Nanobody variants against the RNA-binding protein Aflv_0099

The binder, a nanobody, covers a patch of Aflv_0099 from Bacillota made up of the N-terminal helix, the strand that follows it, and the end of a later helix with its loop. This surface offers exposed backbone for hydrogen bonding beside a few hydrophobic side chains. However plausible, the structures and binding effects described here are computed, not measured.

Target sequence: MSYEKVAQAKQIVVGTKQTVRALKDGNVKEVVVAEDADVAVIEKVVKAANDRNVPILKVDSTKKLGKACGIDVGAAAVAIIR

Starting binder: EVQLVESGGRLVRTGGSLRLSCAASGFTSSIRAMGWFRQAPGKEREVVAAIFPRSGSTWHADFVKGRFTISRDNAKNTVYLQMNSLKPEDTAVYYCAARAILGPSLNQLYWGQGTQVTVSS

Backbone model:
């Protein structure tokens, strides 16, 4: 499951702006996005990942994704680092 | 050097109780979350429970709710997993893990070596 993948990933970057920056730096293995996030918020992440042929995994909840990242707030996007 | 050291795993009978401990040392940056994972033979590792030191909030997987409780001793930087009403299905190696800040946006997950819990029929 994608939440378990995030929870067990050795290195992650949390947040939409931070994920876009990591994608531009070229060290991202996969991106995880939450489907209940505002479409406008995640569009830049999705475009940046597609432009670089980085796989996008979708999950259903920002709250669950945040907890999987080890934070006590929601997360719309997470980069799993190579 | 960062270390997570689990202890307390042993053989117990169905219905029994067991308390696991995890001592954290050597962390120079903030720990965002600590928790327990488990891996049964032939199965994927799965998250059991987590505690978030800043807020003190906890999370437990549905398959352990009402039976397991995570807690933390802030003074000792130690987390515990109280395991009650144990079932044979809880048999696994239990791993302590911590997610800590490495850089402005980068977070890293650290693992302990694991402690074996065996629940007999």

Numbering is sequential along each chain and follows no antibody scheme. At the start, the binder's CDR3 lies along the target strand, with N107 and L109 making backbone hydrogen bonds to target I12 and K10. Binder R99 bonds to the backbone of target V6, A7 and A9. In CDR2, F52 rests on target K67, G70, I71 and D72, while the framework meets target E4, A7 and Q8. Each trial modifies the best design so far, called the reference, and is compared with it.

If F52S, L106I and L109W are applied to the binder in trial 1, binding is predicted to fall sharply. No reliable complex emerges. Serine removes the ring lying against target K67 and I71, and tryptophan may crowd the place where leucine fits against target Q8, A9 and K10. Binder L106 only grazes the target beforehand.

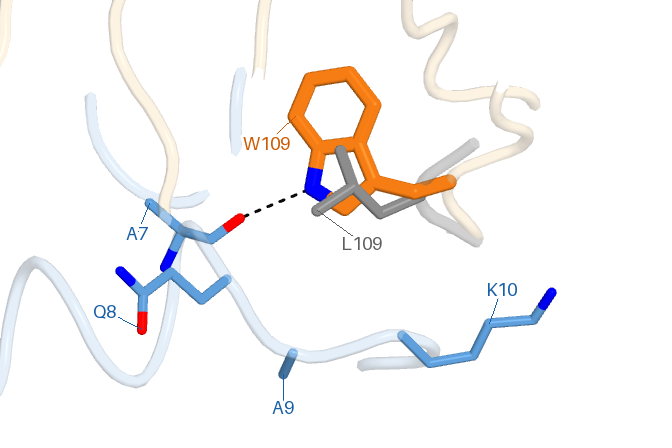
L109W beside target A7, Q8, A9 and K10, with the old side chain gray, the new one orange and target residues blue. Here and below, any dashes link polar atoms that lie close in one sampled model; the text counts only contacts that most of the models share.

In trial 2, it seems from the prediction that the A33N, W59D and R99M variant binds far less strongly than the reference. Its placement is uncertain. Methionine cannot supply arginine's hydrogen bonds, and asparagine may be too large where binder A33 meets target G70. Binder W59 has no steady contact to lose.

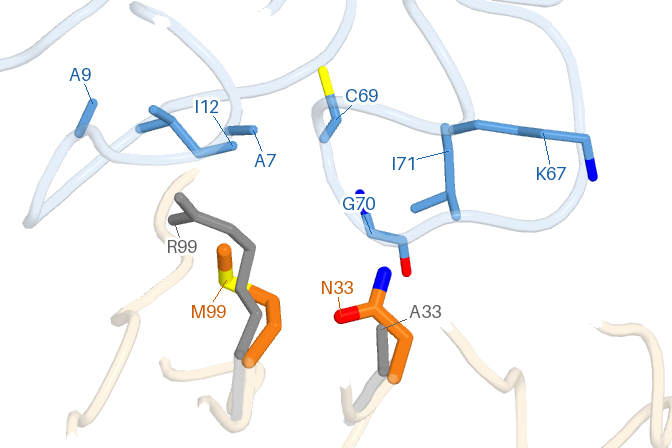
R99M and A33N, laid onto the reference pose, near target A7, A9, I12 and G70.

For predicted binding, trial 3's combination of F52R, N107W and Q108D is very harmful. The model cannot place the variant with confidence. Arginine puts a positive charge near target K67, and the shorter aspartate may miss the hydrogen bond from binder Q108 to target Q11, but no single cause can be assigned.

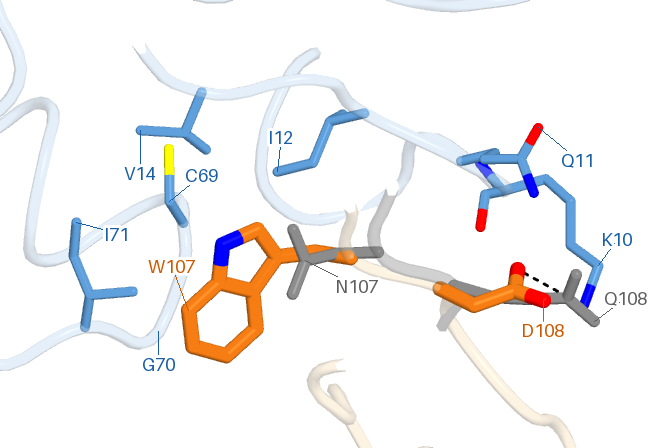
N107W and Q108D near target K10, Q11, I12 and V14.

Under R99N alone, in trial 4, the computed affinity moves steeply downward. No dependable pose remains. Arginine reaches the end of the target's first helix, where backbone carbonyls welcome a positively charged hydrogen-bond donor. Asparagine can also donate, but it is neutral and probably too short.

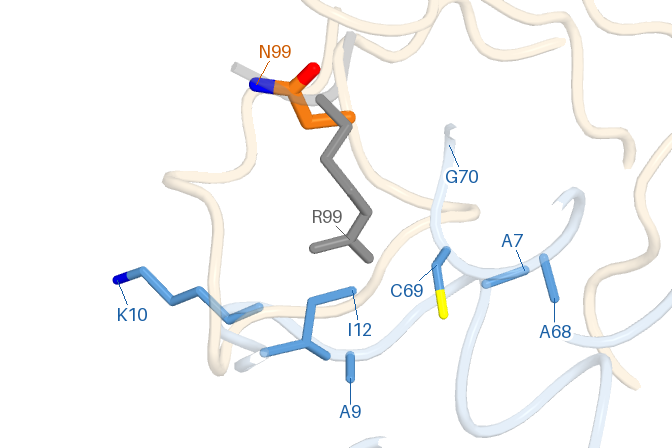
R99N, laid onto the reference pose, near target A7, A9 and I12.

In trial 5, the R32V, L106I and L109W variant's modelled grip on the target is much looser than before. Its new contacts cannot be read reliably. Binder R32 and L106 only skim the target in the reference, so suspicion falls mainly on the bulky replacement of the closely packed L109.

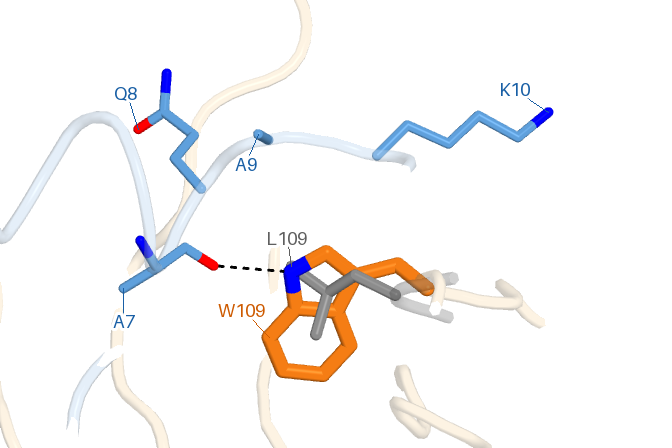
L109W against target A7 through K10.

With S105L, N107Y and L109W in place in trial 6, predicted binding is weaker than for the reference. Binder L105 gains a backbone hydrogen bond with target V14, and Y107 reaches beyond target I12 to V14 and I71. Binder W109 keeps the backbone bond to target K10 and adds a bond to A7, but gives up leucine's packing. The binder also loses A33's contact with target G70, F37's with A7 and R45's hydrogen bond to Q8. Tryptophan may shift the binder enough to outweigh the gains.

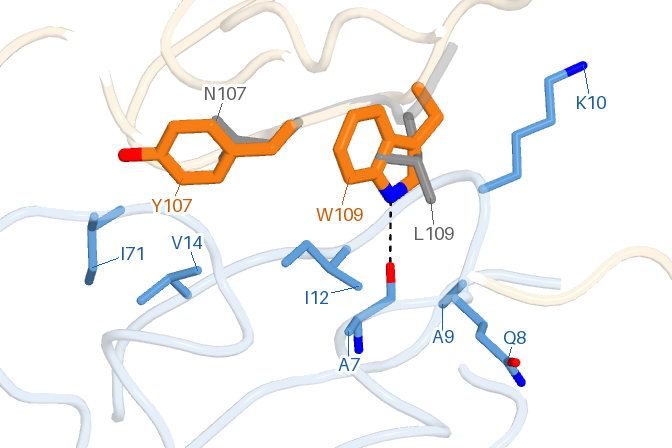
N107Y and L109W with target A7, K10, I12, V14 and I71.

If trial 7's R99F, N107L and Q108P are applied, binding is expected to drop a long way. No trustworthy pose is found. Phenylalanine cannot make arginine's bonds to the target backbone, which could be enough given trial 4, and proline may also distort the CDR3 strand.

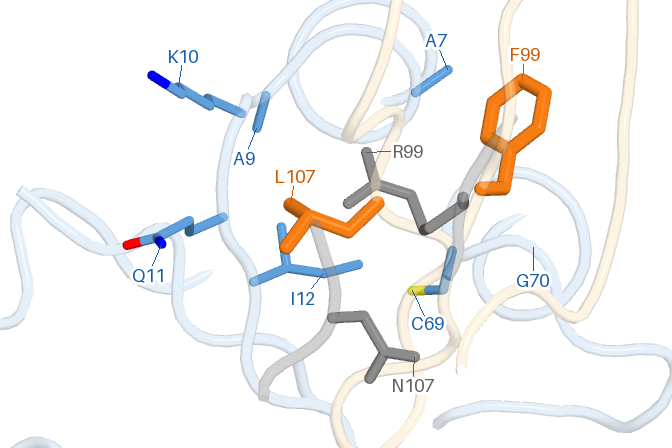
R99F and N107L, laid onto the reference pose, near target A7, A9 and I12.

In trial 8, the S105G variant is predicted to bind more strongly than the reference. Serine's contact with target Q18 gives way to a backbone hydrogen bond with target V14, extending the pairing between CDR3 and the target strand. Glycine's flexibility may ease this, although leucine makes the same bond in trial 6. S105G is carried forward.

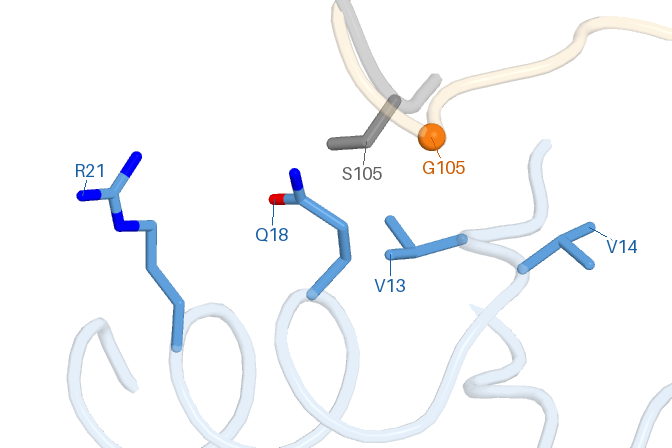
S105G near target V13, V14, Q18 and R21.

For computed binding, the set S57E, P104S and G105K in trial 9 is harmful. Binder E57 forms a salt bridge with target K67, and S104 loses proline's faint contact with target Q18. Binder K105 only brushes the target and lacks the backbone bond to V14, a loss that the salt bridge apparently does not repay.

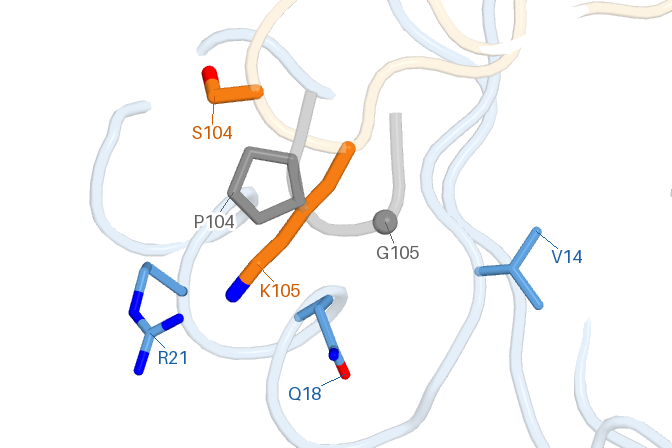
G105K and P104S near target V14, Q18 and R21.

Under P104T, N107Y and L109D in trial 10, predicted affinity moves far downward. The complex has no well-defined arrangement. Aspartate is a likely culprit, since it puts a charge that is costly to bury where leucine lies against target Q8, A9 and K10.

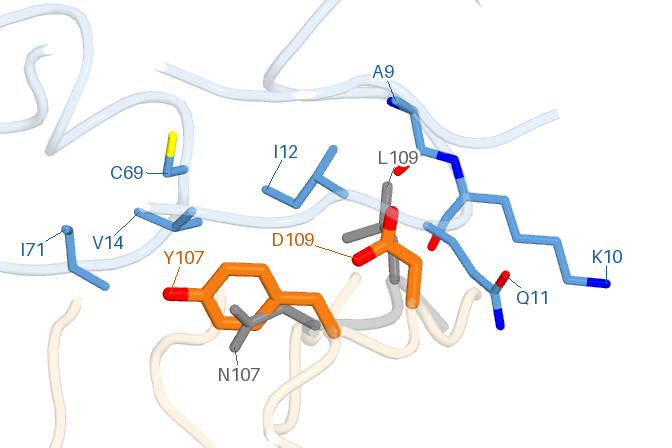
L109D and N107Y, laid onto the reference pose, near target A9, K10, I12 and V14.

In trial 11, the S57I, P104S and N107F variant's predicted grip is tighter than before. Binder F107 keeps the backbone bond with target I12 and spreads its ring over I12, V14 and I71, a hydrophobic patch that asparagine only partly covers. Binder I57 and S104 make little or no contact, so the ring is the likeliest contributor, though it is not tested alone. All three replacements enter the reference.

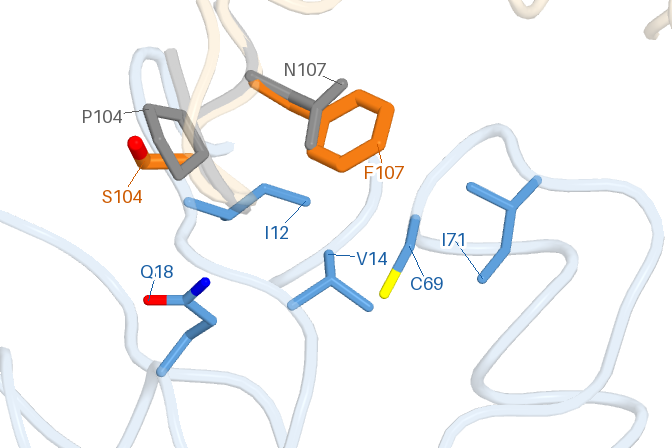
N107F and P104S with target I12, V14, Q18 and I71.

With R54K, L106F and F107S in place in trial 12, modelled binding is much weaker than for the reference. Binder S107 keeps its backbone bond but uncovers the hydrophobic patch. Binder Q108 also lets go of target Q11, and L109 of target A9. The wider reach of F106, onto target V13 and I81, seems not to compensate, and binder position 54 has little contact to lose.

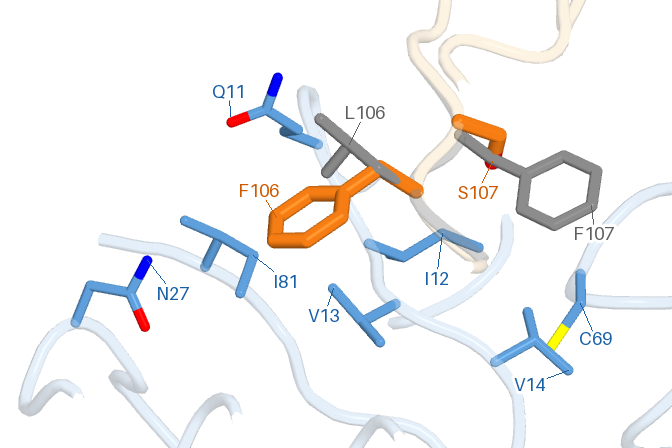
F107S and L106F near target Q11, I12, V13, V14 and I81.

If F52Y, S104N and L109W are applied in trial 13, computed binding goes down sharply. Binder Y52 retains target G70 but loses K67 and I71, while N104 stays peripheral. Binder W109 bonds to the backbone of target A7 but no longer lies against Q8 and A9. Binder A33, F37 and R45 lose the same contacts as in trial 6, which again suggests that tryptophan displaces the binder.

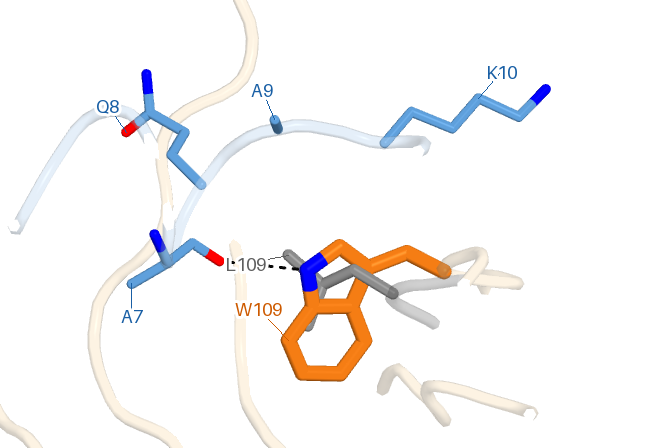
L109W alongside target A7, Q8, A9 and K10.

In trial 14, it seems that the R32S, F52W and F107T variant, as modelled, binds less strongly than the reference. Binder S32, W52 and T107 gain hydrogen bonds to the backbone of target G70, I71 and I12, respectively. However, the packing at 107 disappears, as do framework links to target E4 and A7. Added polar bonds appear a poor substitute for covering the hydrophobic patch.

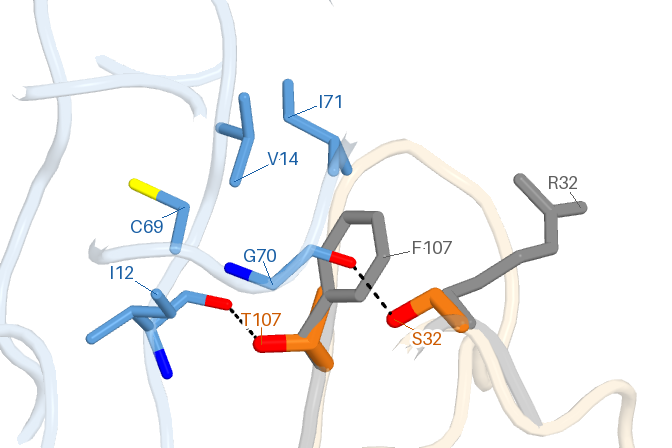
F107T and R32S near target I12, V14, G70 and I71.

For predicted binding, trial 15's combination of P53I, I57S and F107Y is beneficial. The restored binder S57 hydrogen-bonds to target D72, which isoleucine's side chain cannot do. Binder Y107 keeps phenylalanine's contacts, and I53, like the proline before it, has no steady contact. The serine bond is the visible gain, but credit cannot be divided. All three are carried forward.

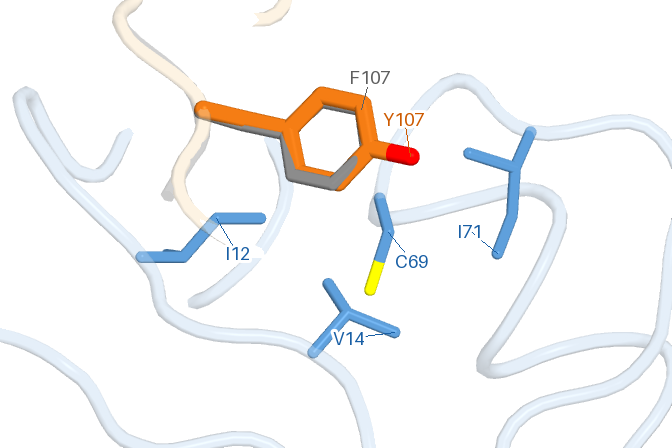
F107Y with target I12, V14, C69 and I71.

Under Q108P in trial 16, the expected affinity moves downward. Glutamine's hydrogen bond and packing with target Q11 are lost, as is the backbone bond between binder G105 and target V14. Proline's rigid ring probably bends the paired stretch of CDR3 out of shape.

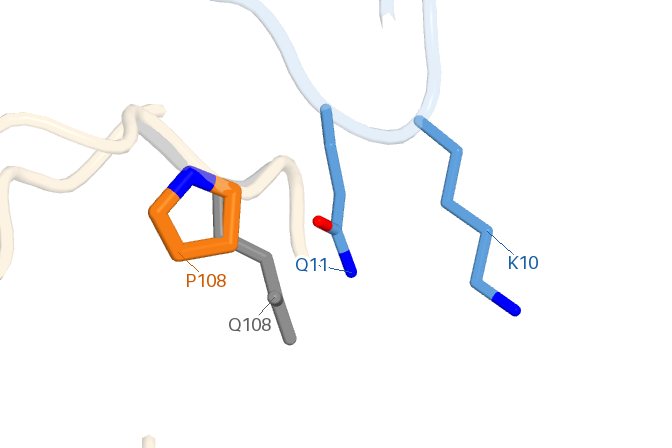
Q108P beside target K10 and Q11.

In trial 17, the L106I variant's computed grip is about as tight as before. Isoleucine settles against target Q11, which leucine only grazes, while binder Q108 loses its packing there. The exchange appears to be even, and the reference is kept.

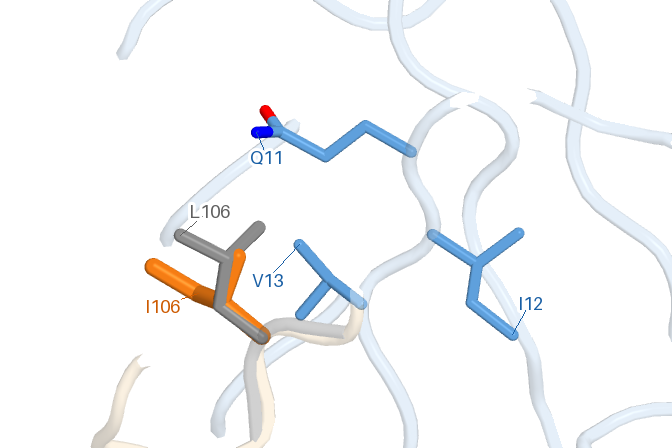
L106I beside target Q11, I12 and V13.

The best design overall is that of trial 15, predicted to bind far better than the start. It differs from the start by P53I, P104S, S105G and N107Y.

Best binder: EVQLVESGGRLVRTGGSLRLSCAASGFTSSIRAMGWFRQAPGKEREVVAAIFIRSGSTWHADFVKGRFTISRDNAKNTVYLQMNSLKPEDTAVYYCAARAILGSGLYQLYWGQGTQVTVSS

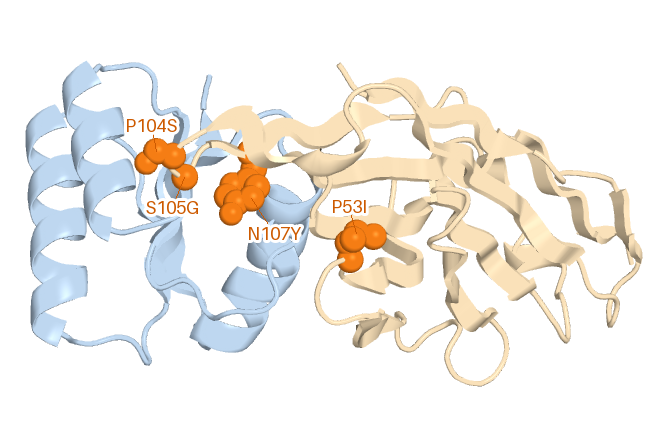
The whole final complex, with the target pale blue, the binder pale orange and side chains that differ from the start as orange spheres.

The predictions favor a CDR3 whose backbone pairs with target V14, I12 and K10 through binder positions 105, 107 and 109. Among the residues tried, they prefer glycine at 105, phenylalanine or tyrosine at 107 to cover target I12, V14 and I71, glutamine at 108 to meet target Q11, and leucine at 109. Arginine at 99 anchors the end of the target helix, and every variant without it fares far worse. In CDR2, they favor phenylalanine at 52 against the target loop, with serines at 55 and 57 bonding to target D72. Binder 106 tolerates leucine or isoleucine.

They disfavor proline at 108 and, on the evidence of combined replacements only, tryptophan or aspartate at 109, small polar residues at 107, lysine at 105 and the alternatives tried at 52. A new hydrogen bond or salt bridge seems not to pay when it comes at the cost of backbone pairing or hydrophobic cover.